# Inorganic pyrophosphatase: working through a binder, one edit at a time

Our target is a bacterial inorganic pyrophosphatase, the enzyme that splits pyrophosphate into two phosphates. The stretch we work with may be one domain of the protein.

Target sequence: MDFKAFIEIPLNSNIKYEVDEETGELTVDRFLHTAMSYPFNYGYVKGTKGKDDDPLDVCIFSSLPVTPGVVMKCHAIGLLEMEDEGGIDTKIFAVPDKKIDPIFGVWTNIKDVPEIILLRTKHFFDHMKELEPGKWVKTGEFKDAPEAEKEIDASKNK

The site combines loops and a helix. The loops bring S63 and L64, then I100, P102, I103, F104, V106 and W107, then V113 and P114. The helical part brings K111 and D112, then E115, I116, I117, L119 and R120. So the surface is largely greasy, with a charged patch around K111, D112 and E115, and some backbone open to H-bonds.

The binder is a 64-residue minibinder, and two of its helices face the target.

Starting binder sequence: MSEEEKRRERERLYPQYLPAMLNFIAMFREYYVAKGGNVSDRDLENFLATVERFVKYLIYLKSN

Computed backbone of the complex, before any changes:
């Protein structure tokens, strides 16, 4: 399933950028408190609203970092359910279109992703809020591309 | 792709793709060490396929 992702946070960033919904401005939410950086480009799936009225979040495995504030054609490969201090949080996982990233863009399902990338991703989420008082994250298991596509479709129909 | 388009792409992407590939290899090396060499055949195959795609794309960009 192809979609457009708005990129908020580039691969390797130690800064959490976020779009302000009211103004449309890309803002700095915070500097990460850990020594870790984002192991993927991060943003949201354009044209979606989840149960909390926010667009679906997306993590994009790619060869290169992508400038924040741009839109990139992607396709879904899976999802990861997790929980944080605010409740259940689901992240869509994707790769850039094959014409944009001919190295990672050939992946069609989470099982195509080398395990180390998945393990680093779960480790990042499990620990990224560890030094922030009152905040935490606990990841579940990755689910495959059909599950991600169902989630995107359900969010577009609202 | 024209020869001029390939040349421009090489100049833009070579400085970025080679370091990206080397970082990917370094990440897998650290993983392999951490596991004491106990990595699955599938994980090794996925790693090698990804490295092959990096190499093939770099070769494509330099050809002709």
């Amino acid at each position: 399933m192809d979609f457009k992702a708005f990129i908020e946070i580039p691969l390797n960033s130690n800064i959490k950028y976020e779009v302000d919904e009211e103004t449309g401005e890309l803002t700095v939410d915070r500097f990460l408190h850990t020594a870790m950086s984002y192991p993927f480009n991060y943003g949201y799936v354009k044209g979606t609203k989840g149960k909390d009225d926010d667009p679906l979040d997306v993590c994009i495995f790619s060869s290169l970092p992508v400038t924040p504030g741009v839109v990139m054609k992607c396709h879904a490969i899976g999802l990861l359910e997790m929980e944080d201090e605010g409740g259940i949080d689901t992240k869509i996982f994707a790769v850039p279109d094959k014409k944009i990233d001919p190295i990672f863009g050939v992946w069609t399902n989470i099982k195509d992703v080398p395990e180390i990338i998945l393990l680093r991703t779960k480790h990042f989420f499990d620990h990224m809020k560890e030094l922030e008082p009152g905040k935490w994250v606990k990841t579940g298991e990755f689910k495959d591309a059909p599950e991600a596509e169902k989630e995107i479709d359900a969010s577009k129909n609202k | 792709m024209s020869e001029e388009e390939k040349r421009r792409e090489r100049e833009r992407l070579y400085p970025q793709y080679l370091p990206a590939m080397l970082n990917f290899i370094a990440m897998f090396r650290e993983y392999y060490v951490a596991k004491g060499g106990n990595v699955s055949d599938r994980d090794l195959e996925n790693f090698l396929a990804t490295v092959e795609r990096f190499v093939k794309y770099l070769i494509y960009l330099k050809s002709n």

On helix 1, Q16 and Y17 sit by the S63 and L64 loop, with Y17 also on I103. F24 lies on P114 and I117, M27 on I116 and R120, and Y31 on I116 and L119, with an H-bond to E115. On helix 2, the side chains of R42, D43 and R53 H-bond to the backbone of K111, E115 and I103 respectively. N46 packs against D112 and P114, T50 against F104, F54 against S63 and I103, and Y57 against P102.

A word on evidence: every structure here is a model, and every verdict comes from computed interface predictions, not from affinities measured at the bench. Each mutant is compared with the parent sequence, meaning the best design so far.

## Y31F with D43N

Two edits arrive together. Binder Y31, on helix 1, H-bonds to target E115 and packs against I116 and L119. Binder D43, on helix 2, H-bonds through its side chain to the backbone of E115, although its negative charge also sits near that glutamate's own. Phenylalanine removes a hydroxyl; asparagine removes a charge.

The double mutant is predicted to weaken binding, so the parent sequence stays. The model gives no reliable placement for either new side chain, so we can't read new contacts. A plausible reason is the loss of polar groups that both served E115, but the pair doesn't tell us which edit matters more.

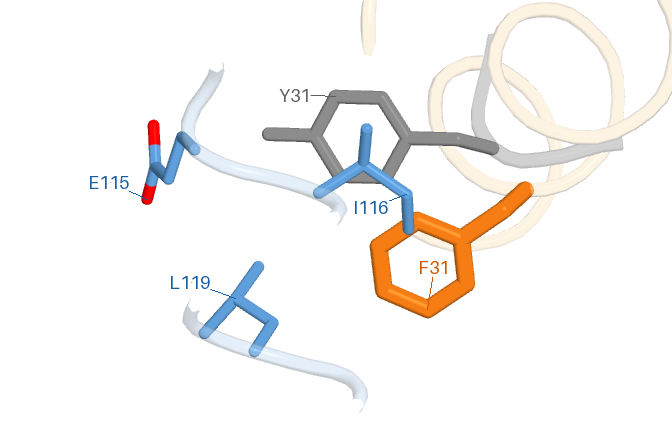
Close-up of Y31F laid onto the earlier design's pose, with the old side chain in gray, the new one in orange, and target residues E115, I116 and L119 in blue. These views use one predicted model apiece and draw its polar contacts as dashes; the text follows the consensus of the predictions, so the two can differ.

## D41E

Now a single edit near the start of helix 2. Binder D41 has no steady contact with the target, and glutamate keeps its negative charge while adding length.

Predicted affinity decreases, and the parent sequence is kept. The mutant's pose is too uncertain to interpret, and D41 touched nothing to begin with, so the contacts don't explain this result.

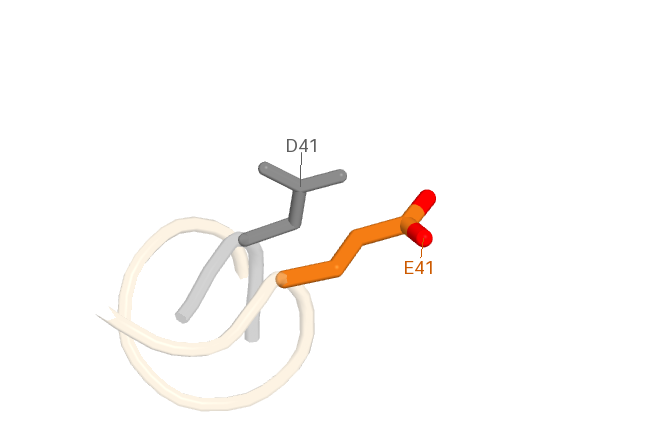
Close-up of D41E, with no target residue close enough to be drawn.

## M1P

This edit is at the very first residue, in the loop before helix 1. Binder M1 makes no steady contact with the target. Proline swaps a flexible side chain for a rigid ring.

Predicted affinity increases by a large margin, and M1P enters the parent sequence. P1 still touches nothing on the target. Elsewhere, binder F24 and F54 now both pack against target F104. Those contacts fit a better interface, but how a change at the chain's end would produce them is not something the model shows.

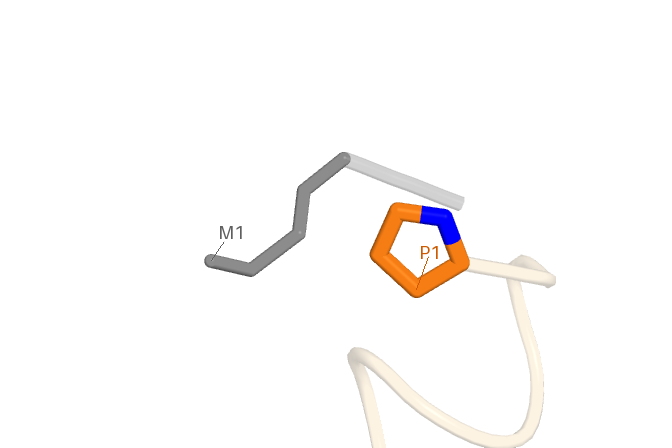
Close-up of M1P, with the old binder laid onto the new pose and no target residue close enough to be drawn.

## Y14F with F54Y

Another pair, and a neat one: one hydroxyl goes, another appears. Binder Y14, on helix 1, has no steady target contact. Binder F54, on helix 2, packs against S63, I103 and F104.

Together the edits are predicted to strengthen binding, and both are carried forward. Y54 keeps all three of its predecessor's contacts, and F14 still has none. Yet there are losses nearby: F24 leaves F104, and Y31 gives up both its H-bond to E115 and its packing on L119. The contact changes therefore don't account for the gain, and we can't divide the credit between the two edits.

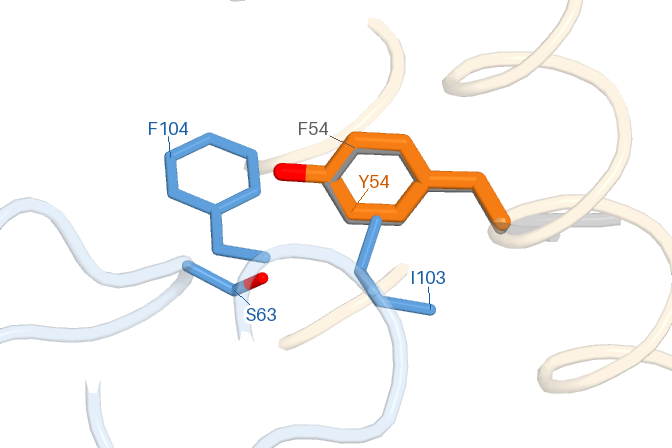
Close-up of F54Y with target residues S63, I103 and F104.

## Q16E

Binder Q16 sits early in the helix 1 interface and packs against target L64. Glutamate has nearly the same shape but brings a negative charge.

Binding is predicted to be essentially unchanged, so the parent sequence stands. E16 still packs against L64, and F24 regains F104. The likely reason is the similar size: a leucine neighbour offers a new charge no partner.

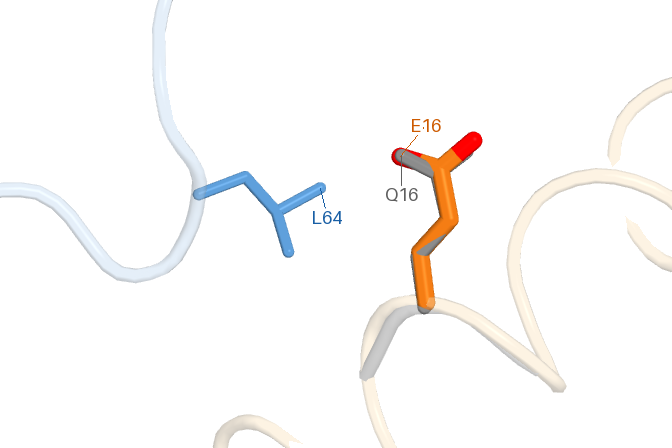
Close-up of Q16E with target residue L64.

## F24V

Here we trim a large aromatic in the middle of helix 1. In the current parent sequence, binder F24 packs against target P114 and I117. Valine is still greasy, but much smaller.

The model sees no real difference, and the parent sequence is retained. V24 loses P114 and I117 and only grazes F104. Around it, M27 loses I117 and T50 loses F104, while A20 picks up S63 and Y31 picks up L119. Perhaps those gains offset what the smaller side chain gives up.

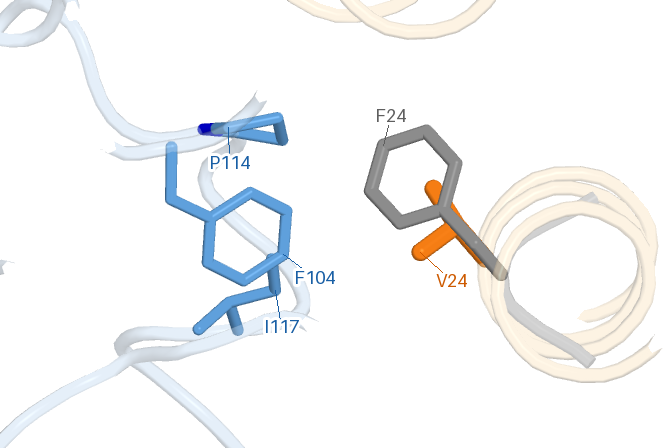
Close-up of F24V with target residues F104, P114 and I117.

## N46M

On helix 2, binder N46 now H-bonds through its side chain to the backbone of K111 and D112, and packs against D112. Methionine trades that polarity for a longer, greasy side chain.

Predicted affinity holds level, so N46 remains. M46 packs against D112, V113 and P114. Y31 recovers its H-bond to E115, but D43 loses both its H-bond and its packing there, and T50 loses F104. My inference is a trade: greasy contact replaces polar contact.

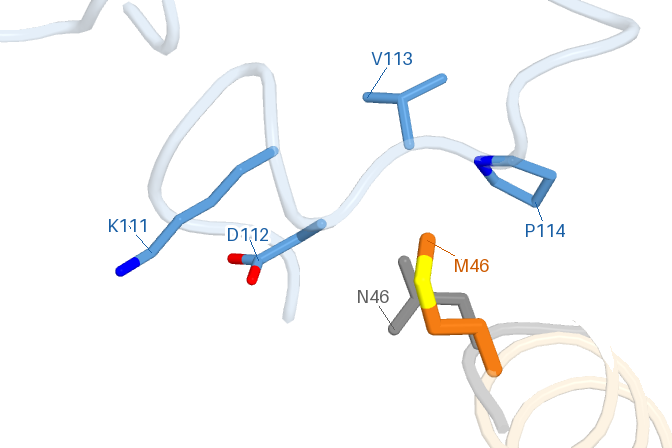
Close-up of N46M with target residues K111, D112, V113 and P114.

## Y57Q

Toward the end of helix 2, binder Y57 packs against target P102 and I103. Glutamine is polar and has no aromatic ring.

This mutant is predicted to weaken binding severely, and the parent sequence keeps its tyrosine. Interestingly, Q57 still packs against both P102 and I103, while Y17 loses S63. A list of contacts can hide their quality: the likely cause is that glutamine covers a proline and an isoleucine less well than an aromatic ring does.

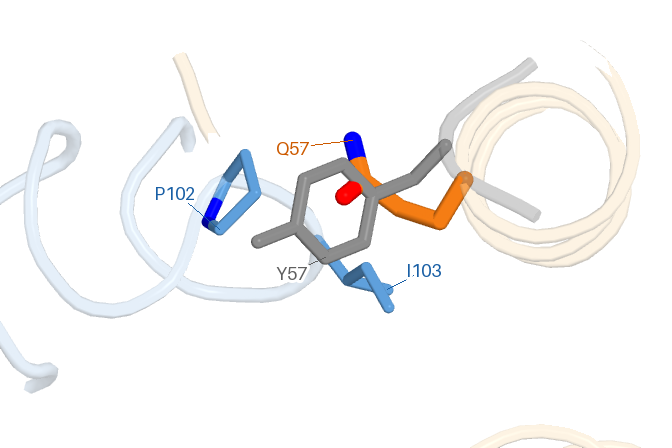
Close-up of Y57Q with target residues P102 and I103.

## Y17N with Y31K

Two tyrosines on helix 1 change at once. Binder Y17 packs against S63, L64 and I103; binder Y31, in this parent sequence, packs against I116. One becomes a small polar asparagine, the other a positively charged lysine, which might hope to meet E115.

Predicted affinity decreases sharply, and neither edit is kept. Neither new side chain can be placed with confidence. The simplest inference is that two aromatic surfaces are lost from greasy ground, though we can't say which loss costs more.

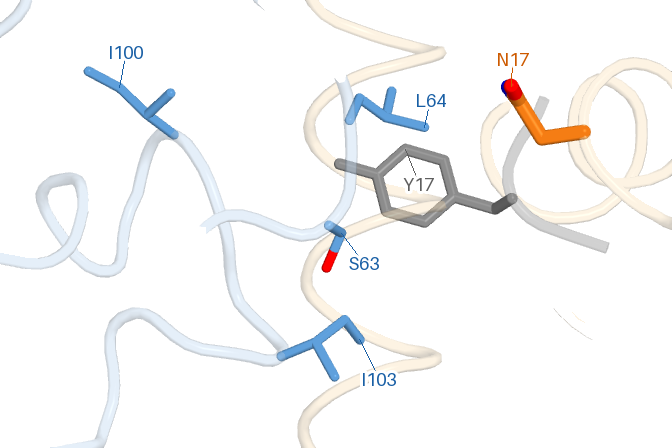
Close-up of Y17N laid onto the earlier design's pose, with target residues S63, L64, I100 and I103.

## N46Q

Back to binder N46, with its side-chain H-bonds to the backbone of K111 and D112 and its packing on D112. Glutamine has the same chemical group on a longer arm.

Predicted binding stays about where it was, and so does the parent sequence. Q46 keeps the H-bond to the backbone of K111 but loses its contacts with D112. D43 also stops packing on E115, and T50 on F104. Keeping the amide, and one of its H-bonds, may be enough to hold the prediction steady.

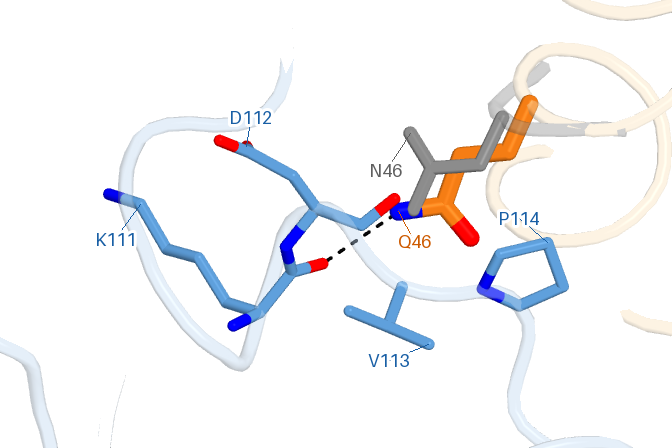
Close-up of N46Q with target residues K111, D112, V113 and P114.

## L13F with F24L

Binder L13, early in helix 1, has no steady target contact. Binder F24 packs against P114 and I117. The pair adds a ring at one position and removes one at the other.

The double mutant is predicted to weaken binding by a wide margin, and the parent sequence is unchanged. L24 keeps I117 but loses P114, and F13 touches nothing on the target. M27 loses I117, while Y31 gains L119. Since valine at 24 was tolerated on its own, losing the ring there is not an obvious culprit, and the contacts leave the size of the drop unexplained.

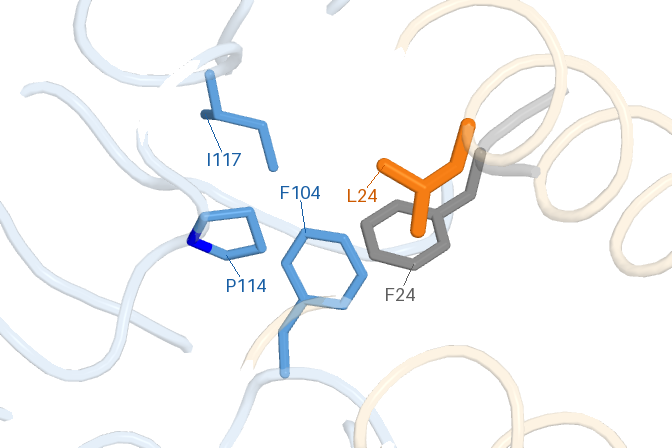
Close-up of F24L with target residues F104, P114 and I117.

## F28Y

Binder F28, next to M27 on helix 1, only grazes target I116. Tyrosine keeps the ring and adds a hydroxyl.

This edit is predicted to strengthen binding, and Y28 joins the parent sequence. It packs against P114. Nearby, F24 returns to F104, and Y31 regains both its H-bond to E115 and its packing on L119. A slightly larger aromatic that reaches the proline is a reasonable explanation.

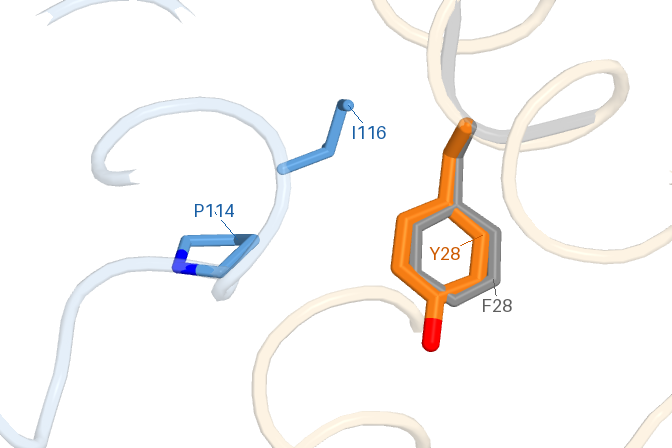
Close-up of F28Y with target residues P114 and I116.

## D43R

Binder D43 H-bonds through its side chain to the backbone of E115 and packs against that residue, despite the like charges. Arginine reverses the charge, which on paper should please E115.

Instead, predicted affinity decreases drastically, and D43 stays. R43 has no dependable pose. Arginine is much larger and also brings positive charge near K111, so it probably can't take over aspartate's role at the backbone.

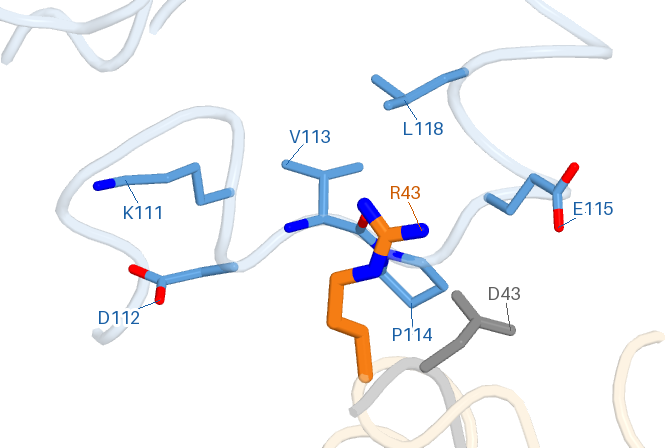
Close-up of D43R with target residues K111, D112, V113, P114, E115 and L118.

## Y31L with D43P

Both residues that meet E115 change again. Binder Y31 H-bonds to E115 and packs against E115, I116 and L119; binder D43 H-bonds to the backbone of E115. Leucine is greasy without a ring or hydroxyl, and proline has no polar side chain.

The pair is predicted to weaken binding greatly, so the parent sequence holds. Neither replacement is placed confidently. Neither new side chain can form the H-bonds of the old ones, which is the likely reason, with the blame still shared.

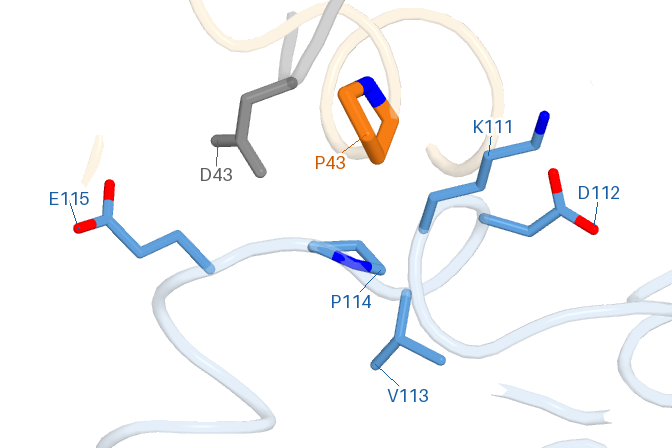
Close-up of D43P with target residues K111, D112, V113, P114 and E115.

## Y31F with R53K

Y31F returns with a different partner. Binder Y31 has the same contacts as before. Binder R53, on helix 2, H-bonds through its side chain to the backbone of I103 and packs against I103 and V106. Lysine keeps the positive charge but has a different end group.

Predicted affinity decreases strongly, and both original residues stay. The poses are again unreliable. The lost hydroxyl and the changed end group may each disturb an H-bond, but this pair can't separate them.

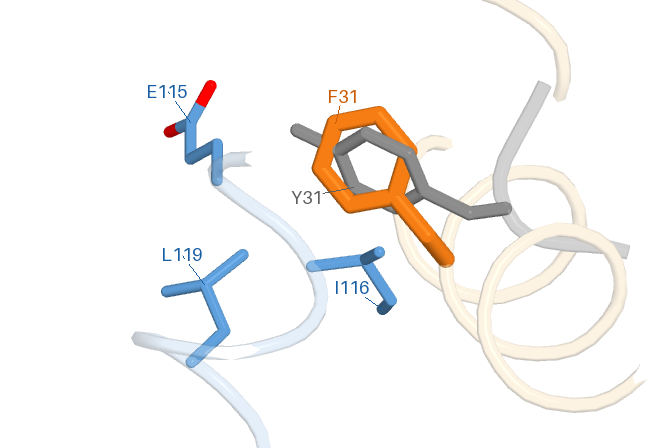
Close-up of Y31F with target residues E115, I116 and L119.

## M27N

Binder M27, on helix 1, packs against I116, I117 and R120. Asparagine is shorter and polar.

The mutant is predicted to weaken binding, and M27 is retained. N27 only skims R120. Y28 loses P114, and R42 loses its contacts with K111, while N46 gains P114. A short polar side chain is likely a poor cover for two isoleucines.

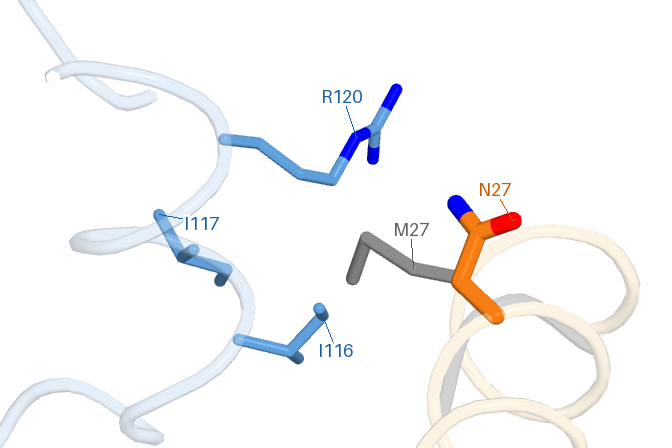
Close-up of M27N with target residues I116, I117 and R120.

## The final sequence

The best design is therefore the parent sequence as it now stands, carrying M1P, Y14F, F54Y and F28Y. Its binding is predicted to be far stronger than the starting design's, with a confidently modelled interface.

Final binder sequence: PSEEEKRRERERLFPQYLPAMLNFIAMYREYYVAKGGNVSDRDLENFLATVERYVKYLIYLKSN

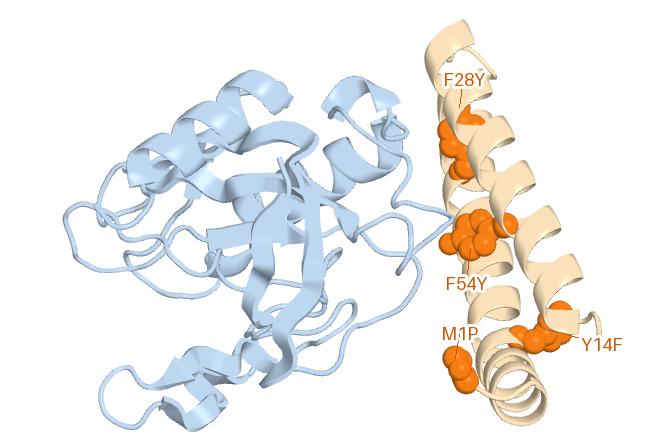
The whole final complex, with the target in pale blue, the binder in pale orange, and the side chains that differ from the start as orange spheres.

## What this target wants from a binder

The predictions favor broad, mostly greasy side chains along helix 1. M27 covers the isoleucines, and a short polar replacement is disfavored. Tyrosine at 28 is favored over phenylalanine. Position 24 is more forgiving, since valine holds level, though leucine fared badly alongside L13F.

On helix 2, an aromatic at 57 is favored against P102 and I103, and glutamine is a poor substitute. Aspartate at 43 is best left alone: arginine fails by itself, and asparagine and proline fail in pairs. Position 46 accepts asparagine, glutamine or methionine, and 16 accepts glutamine or glutamate.

Some advice must stay tentative. Tyrosines at 17 and 31 and arginine at 53 look worth keeping, but they were only ever changed alongside something else. Y14F and F54Y are supported only as a pair. And M1P and D41E remind us that residues with no target contact can still move the prediction, for reasons the contacts don't reveal.